Scientist: The surface our nanobody covers, on a DUF6894 domain-containing protein from Sphingomonas sp. Leaf357, takes in a helical face and the strands and loops beside it.

The target sequence is MPRYFFNIHNDTLTQDYEGREFASLDAAREYAISETRILAAESVRELGHLILDHRIDILTTGHERVATIRFGDVIKIKPHEIGRKS

The starting nanobody is QVQLQESGGGLVQAGGSLRLSCAASGYTYSFGKMGWYRQAPGKEREFVAAIYDDGSTNYADSVKGRFTISRDNAKNTVYLQMNSLKPEDTAVYYCAASKYPLIPPGYWGQGTQVTVSS

The two are predicted to dock like this:
């Protein structure tokens, strides 16, 4: 099974030197989406902010970036409805 | 305060087996990842094996097929069964844990010595 590496680009860079095997890039991407949502929730909880350009990059053993999951890609922000008050 | 305590290290002949245990205490949260790292004298610490909160496992290539990681959630304990030991496996073995699977371990044990003689 291919091994993928998940680098976290938030307030710092956290490089993944261990990697983890997945059956496919699609499976690795699904995992990264779930983990991105968790990290975004922690950013709100711990720091009181959500920076939509923070991301997880998915790399191969050859260090090639094959996907990027941005916080803004996996979180839906529903704005306050302006002008609804009567 | 969270503590990780390793046990089961010792001296063994090449080809032998050992089972390491790591008991977590002082904690009520679940860890996203628990695992084992090792460090030989004069070398950098290296990854050995991990078990994730979804039950999946990850192994370094150098130990695949010889080492097995498992967890007993009722005892909050992680095990490393080490078979077919080689002199190259000689190191201090550290238990480590992280809150989330993708972040570096935030909790470390004190280490247990494993020595494999030829």
């Amino acid at each position: 099974m291919p091994r993928y590496f998940f680098n976290i680009h938030n307030d710092t860079l956290t490089q993944d030197y261990e990697g983890r095997e997945f059956a496919s890039l699609d499976a690795a991407r699904e995992y990264a989406i779930s983990e991105t949502r968790i990290l975004a929730a922690e950013s709100v909880r711990e720091l009181g902010h959500l920076i939509l350009d923070h991301r997880i990059d998915i790399l191969t053993t050859g260090h090639e970036r094959v996907a990027t999951i941005r916080f803004g890609d996996v979180i839906k922000i529903k704005p306050h409805e302006i002008g609804r008050k009567s | 305060q969270v503590q990780l305590q390793e046990s089961g290290g010792g001296l063994v002949q090449a080809g032998g087996s050992l089972r390491l245990s790591c008991a977590a205490s002082g904690y009520t949260y679940s860890f996203g990842k628990m695992g084992w790292y090792r460090q030989a004298p004069g070398k950098e610490r290296e990854f050995v094996a991990a078990i994730y909160d979804d039950g999946s496992t990850n192994y370094a290539d150098s130990v695949k097929g010889r080492f097995t990681i498992s967890r007993d959630n009722a005892k909050n304990t992680v095990y490393l069964q080490m078979n077919s030991l080689k002199p190259e496996d000689t190191a201090v073995y550290y238990c480590a844990a992280s809150k989330y699977p993708l972040i570096p371990p935030g909790y470390w044990g004190q280490g247990t010595q494993v020595t494999v003689s030829s």

How do they meet?

Colleague: Numbering each chain sequentially, the nanobody's CDR3 lies against target F6, Y31, E35, I38 and E42. CDR2 meets target R3, G19 and R20, while K33 in CDR1 and framework residues Y37 and F47 surround target E18. All structures and outcomes here are model predictions, untested by experiment.

Scientist: What happens with K99G and Y100A, both in CDR3?

Colleague: Predicted binding is weaker than for the starting design. K99 forms a salt bridge with target E42, and Y100 hydrogen-bonds to that glutamate while resting against it and I38. Glycine and alanine keep none of this, presumably being too short to reach the helix.

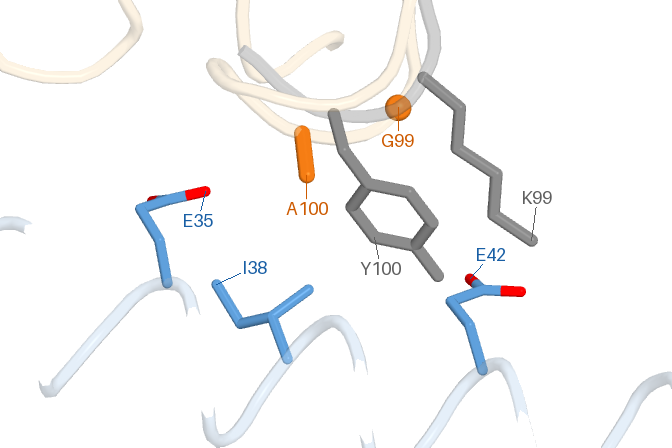
Close-up of Y100A and K99G near target E35, I38 and E42, with old side chains gray, new ones orange and target residues blue. These views use one predicted model apiece and draw its polar contacts as dashes; a bond that most other predictions lack is treated as absent in the text.

Scientist: How about Y52K, D54V and N58D in CDR2?

Colleague: Predicted affinity falls sharply. In the starting design, Y52 lies against target R20, D54 pairs with its charge, and N58 hydrogen-bonds to target R3 and the G19 backbone. The candidate has no reliable placement, so its contacts are unknown. Adding a lysine beside R20 while removing an acid could plausibly cause repulsion.

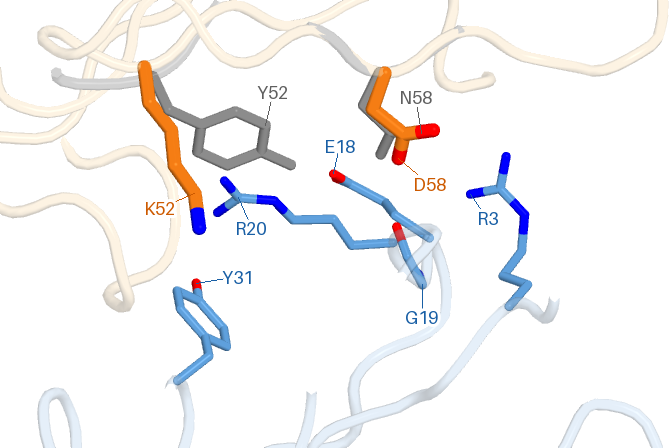
N58D and Y52K laid onto the earlier design's pose, near target R3, G19 and R20.

Scientist: And Y52K with S56N in CDR2 and K99R in CDR3?

Colleague: That is computed to be strongly unfavorable, again with no trustworthy pose. It alters two partners of target R20, the Y52 ring and the hydrogen-bonding S56, plus the lysine paired with target E42. Both Y52K candidates fare badly, but neither isolates that mutation.

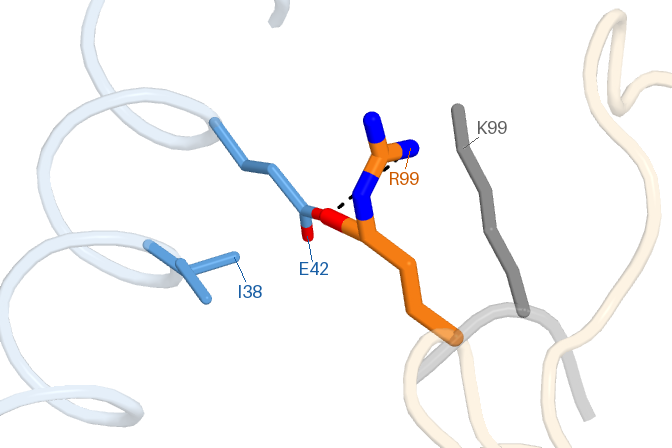
Close-up of K99R with target I38 and E42.

Scientist: What does D54Y do alone in CDR2?

Colleague: It is expected to hurt a great deal. The aspartate's salt bridge with target R20 disappears, and the bulky, neutral tyrosine finds no lasting contact in exchange.

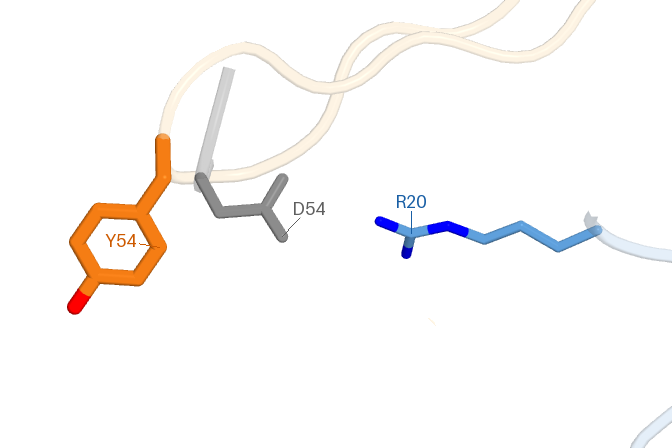
Close-up of D54Y with target R20.

Scientist: And D54I at the same position?

Colleague: Predicted affinity falls, though less than with tyrosine. Isoleucine also gives up the bridge to target R20 and gains nothing. A small acid seems to suit this spot better than a large hydrophobic group, though the contacts don't explain the gap between the two replacements.

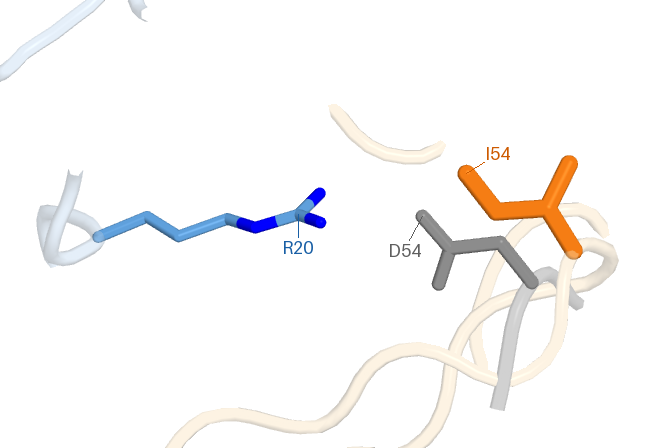
Close-up of D54I with target R20.

Scientist: Take S56T in CDR2, with Y100H and L102A in CDR3.

Colleague: Predicted binding is much weaker. T56 preserves the hydrogen bond to target R20, and H100 still touches target I38 and bonds to E42, though it no longer packs against E42. L102 nestles among target F6, Y31 and E35, whereas alanine manages only E35 packing and a backbone hydrogen bond with Y31. Nanobody Y37 also stops packing against target E18. Lost nonpolar contact is a likely contributor.

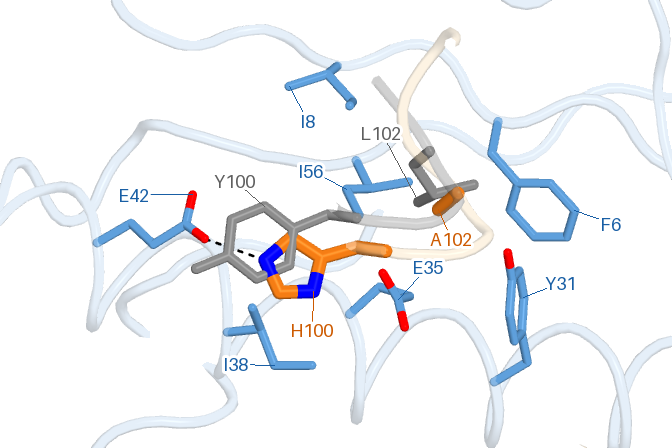
Close-up of L102A and Y100H with target F6, Y31, E35, I38 and E42.

Scientist: What about Y52D and D54E in CDR2, plus P101F in CDR3?

Colleague: Predicted affinity drops steeply, and the binding arrangement becomes uncertain. The mutations remove the ring against target R20, lengthen the acid paired with it, and replace the proline against target E35. Negative charge near R20 is apparently not enough, but without a dependable pose the cause stays open.

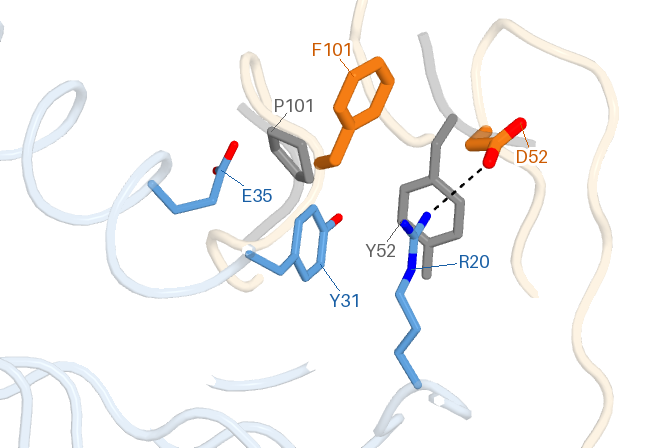
Close-up of P101F and Y52D with target R20, Y31 and E35.

Scientist: How do Y52T in CDR2 and L102E in CDR3 fare?

Colleague: They are computed to be highly unfavorable, and the nanobody cannot be placed with confidence. Threonine lacks the broad face that Y52 offers target R20. Glutamate would put a charge where leucine meets target F6 and Y31, next to the already negative E35. Either could be costly.

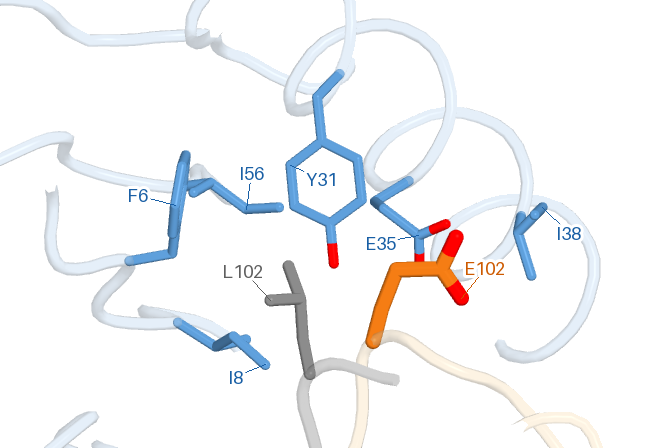
L102E laid onto the earlier design's pose, near target F6, Y31 and E35.

Scientist: What comes of P101Y by itself in CDR3?

Colleague: Predicted affinity rises, and this candidate becomes the running best. Proline touches only target E35, while tyrosine reaches Y31 too, probably covering the helix more fully. Elsewhere, nanobody N58 settles against target R20 and framework D61 gains a salt bridge with target R3. The bridge from D54 to R20 is lost, so that pairing appears dispensable here.

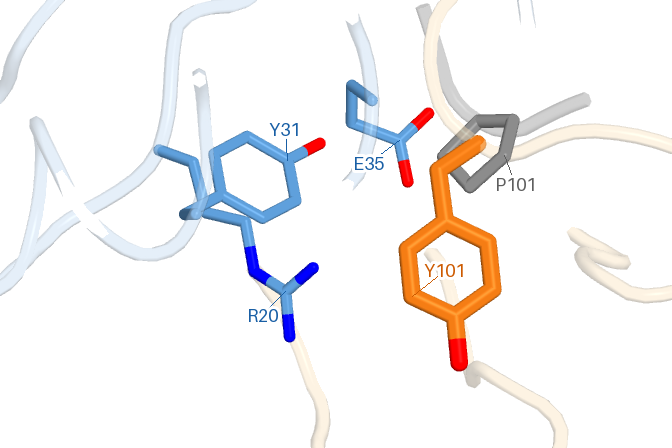
Close-up of P101Y with target R20, Y31 and E35.

Scientist: On that background, what about G32A in CDR1, with Y100F and Y101K in CDR3?

Colleague: Predicted binding is stronger, and all three carry forward. F100 gives up the hydrogen bond to target E42 but lies across I38, L39 and E42. K101 keeps the packing against target Y31 and E35 and adds a salt bridge with E35, as lysine's long carbon chain and charged tip allow. Position 32 has no stable target contact either way. The credit belongs to the set.

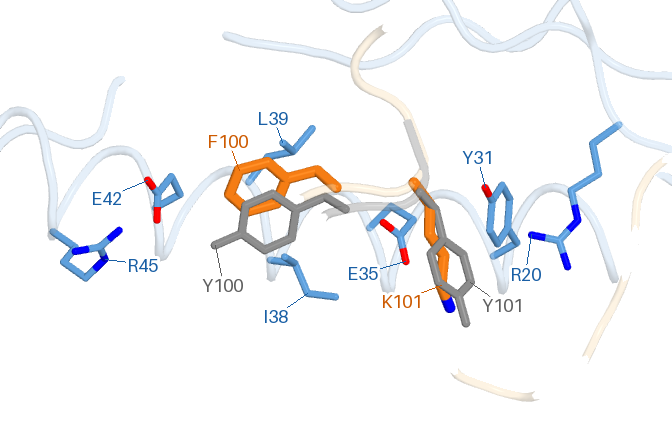
Close-up of Y100F and Y101K with target Y31, E35, I38, L39 and E42.

Scientist: And K33R in CDR1, with F100Y and K101S in CDR3?

Colleague: That combination is expected to hurt relative to the running best. R33 maintains the salt bridge with target E18. Y100 regains its hydrogen bond to target E42 but leaves L39, and S101 trades its packing and the E35 bridge for a hydrogen bond to target Y31. Those losses seem to outweigh the gains, which include a restored bridge from D54 to target R20 and contact between L102 and target I56.

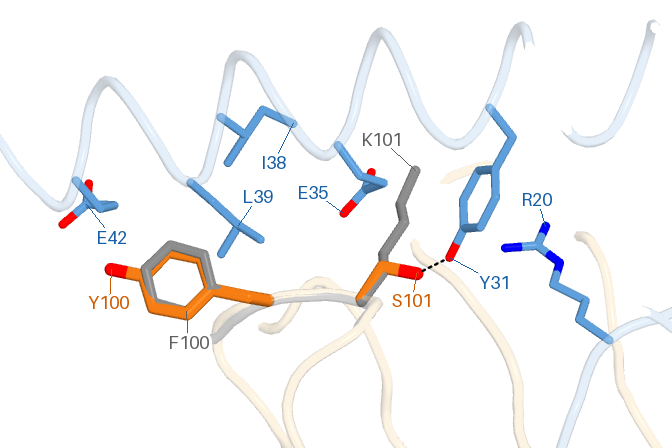
Close-up of F100Y and K101S with target Y31, E35, L39 and E42.

Scientist: What do Y59T in CDR2 and S98H in CDR3 do?

Colleague: They are computed to be favorable, and both join the running best. Position 59 hydrogen-bonds to target R3 through the backbone, which threonine does just as tyrosine does. Neither serine nor histidine at 98 holds a target contact. The contacts don't explain this gain.

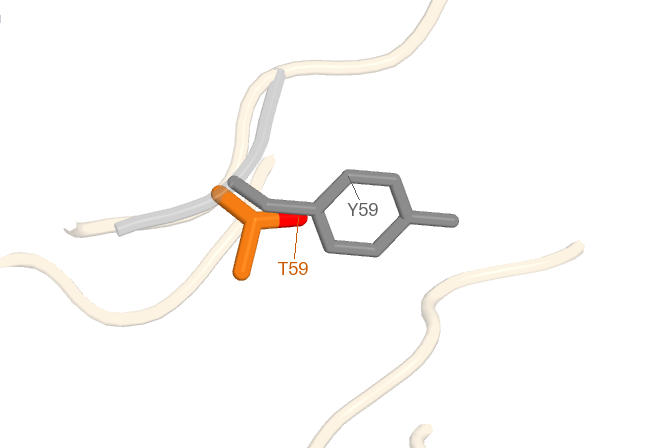
Close-up of Y59T, with no target residue near enough to be drawn.

Scientist: How does Y52E fare alone in CDR2?

Colleague: Predicted affinity falls. The glutamate still lies against target R20, adds a salt bridge to it, and both touches and hydrogen-bonds to target Y31. Nanobody K101 also sits clear of R20's like charge. However, L102 loses its packing against Y31. Perhaps the new polar contacts cannot repay that loss and the cost of stripping water from a charge.

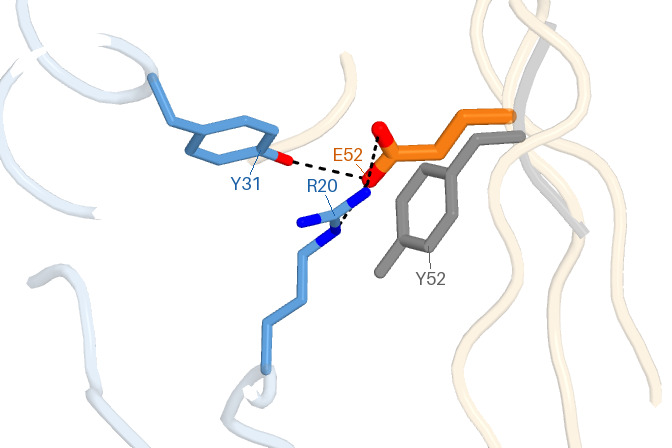
Close-up of Y52E with target R20 and Y31.

Scientist: What about Y52F in CDR2 with L102I in CDR3?

Colleague: Predicted binding is far weaker. F52 still rests on target R20. In the running best, L102 touches target F6, I8, Y31 and E35; isoleucine keeps I8 and E35 but swaps the two aromatics for L39 and I56. Nanobody K101 loses its bridge to target E35, along with its closeness to R20. Isoleucine branches nearer the backbone, which may change how the loop sits.

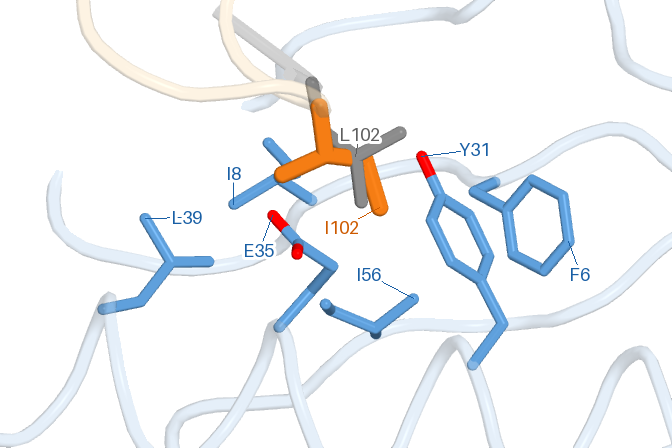
Close-up of L102I with target F6, I8, Y31, E35, L39 and I56.

Scientist: Consider K33H in CDR1, Y52N in CDR2 and F100W in CDR3.

Colleague: These are expected to hurt badly, and the nanobody shifts on the target. H33 offers target E18 a hydrogen bond in place of a salt bridge, N52 loses hold of R20, and W100 retains only I38. Nanobody Y37 stops packing on E18, while S56 and N58 lose their hydrogen bonds to target R20 and G19. With the disruption so widespread, no single mutation can be blamed.

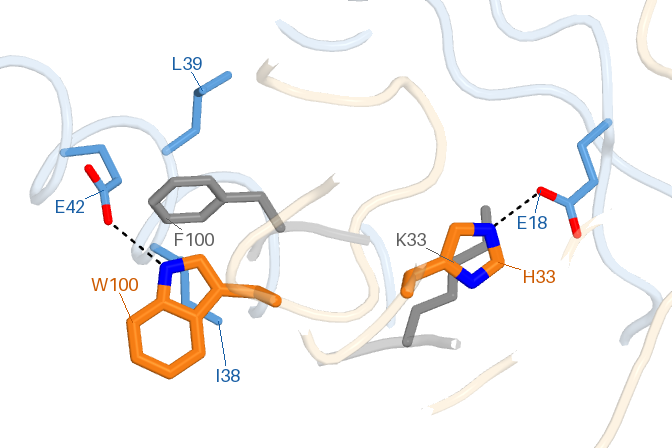
Close-up of F100W and K33H with target E18, I38, L39 and E42.

Scientist: What is the effect of S56D in CDR2?

Colleague: Predicted affinity is essentially unchanged, so serine stays. Its hydrogen bond to target R20 becomes a salt bridge, but nanobody N58 stops packing on R20 and K101 loses its bridge to target E35. The gain and losses may cancel.

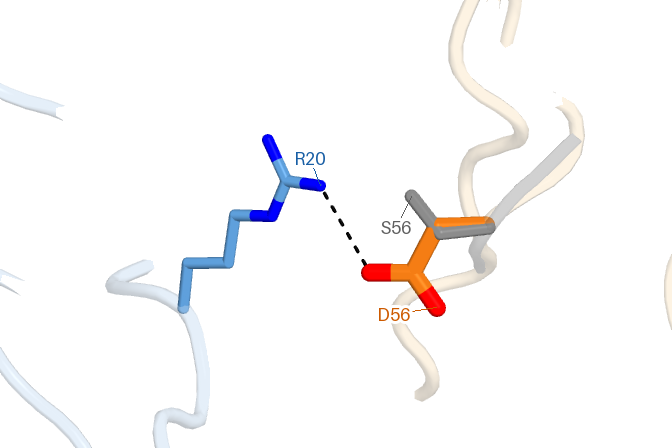
Close-up of S56D with target R20.

Scientist: And Y52F in CDR2 with L102M in CDR3?

Colleague: The pair is computed to be unfavorable, though less so than Y52F with L102I. F52 again rests on target R20. Methionine keeps target F6, Y31 and E35 and exchanges I8 for I56, while nanobody K101 comes away from Y31. Flexible methionine may mimic leucine better than isoleucine does, but the missing hydroxyl at 52 could contribute in both candidates.

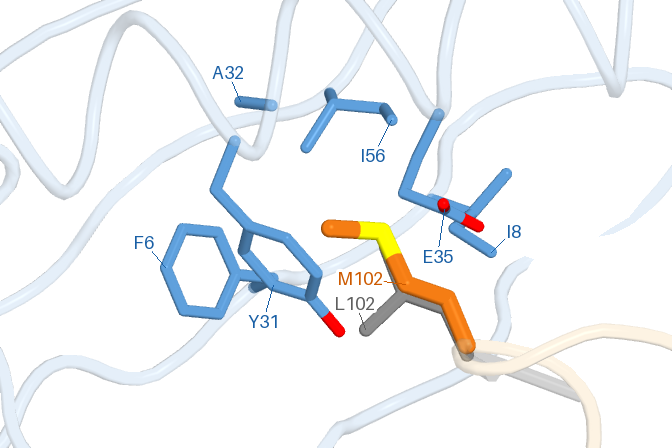
Close-up of L102M with target F6, I8, Y31, E35 and I56.

Scientist: How about F100Q in CDR3?

Colleague: Predicted binding is about the same, and phenylalanine stays. Glutamine touches target I38 but not L39 or E42, and nanobody N58 loses its packing on target R20. Meanwhile, K99 is no longer close to the like charge of target R45, which might compensate. An aromatic ring seems optional here.

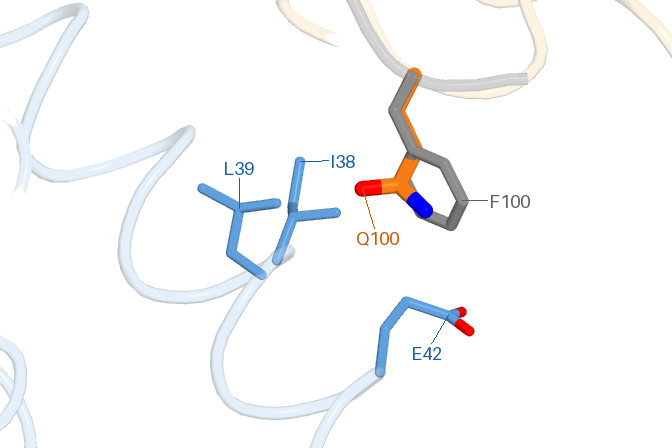
Close-up of F100Q with target I38, L39 and E42.

Scientist: What about N58D in CDR2, with L102I and P104L in CDR3?

Colleague: Predicted affinity falls a long way. D58 forms a salt bridge with target R3 and still touches R20, but loses the hydrogen bond to the G19 backbone and sits near negative E21. Nanobody T59 and D61 lose their bonds to R3, though K64 escapes its like charge. I102 keeps leucine's partners and adds target I56, and L104 loses proline's faint contact with target T14. The disturbed network around R3 is a plausible cause, though not an isolated one.

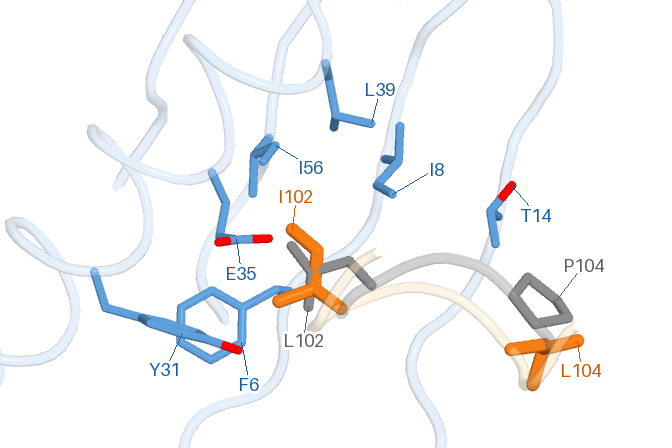
Close-up of L102I and P104L with target F6, I8, T14, Y31 and I56.

Scientist: Which design comes out best overall?

Colleague: The one carrying G32A, Y59T, S98H, Y100F and P101K, the last reached by way of tyrosine. Its predicted binding is far stronger than the starting design's, and its interface is modelled with confidence.

Its sequence is QVQLQESGGGLVQAGGSLRLSCAASGYTYSFAKMGWYRQAPGKEREFVAAIYDDGSTNTADSVKGRFTISRDNAKNTVYLQMNSLKPEDTAVYYCAAHKFKLIPPGYWGQGTQVTVSS

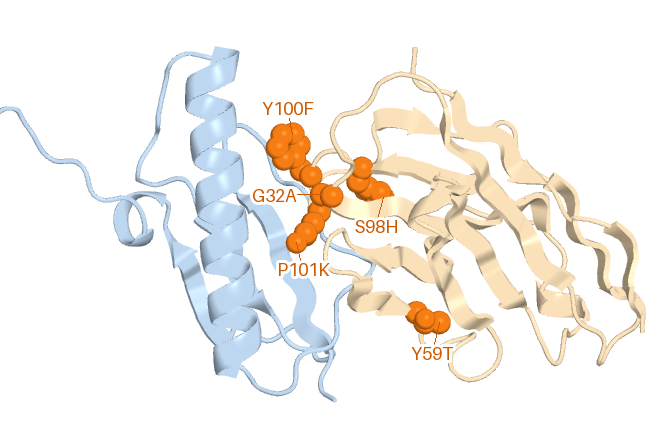
The whole final complex, with the target pale blue, the nanobody pale orange and side chains that differ from the start as orange spheres.

Scientist: So what does this target want from a binder?

Colleague: Along the helix, the predictions favor close packing from CDR3: leucine at 102 against target F6, I8, Y31 and E35, and a side chain at 101 large enough to span Y31 and E35, with lysine also pairing with the acid. Position 100 should reach target I38, as phenylalanine and glutamine both do.

On the polar side, they favor tyrosine at 52 against target R20, serine or aspartate at 56, asparagine at 58 bonding to target R3 and G19, and K33, Y37 and F47 around target E18. Framework D61 and K64 supply opposite charges for target R3 and E21.

They disfavor bulky hydrophobic residues at 54 and stripping both side chains at 99 and 100. Every candidate replacing Y52 or L102 also has weaker predicted binding, although only Y52E appears alone. Above all, avoid trading existing packing for an extra salt bridge, since a new charge pair by itself does not guarantee higher predicted affinity.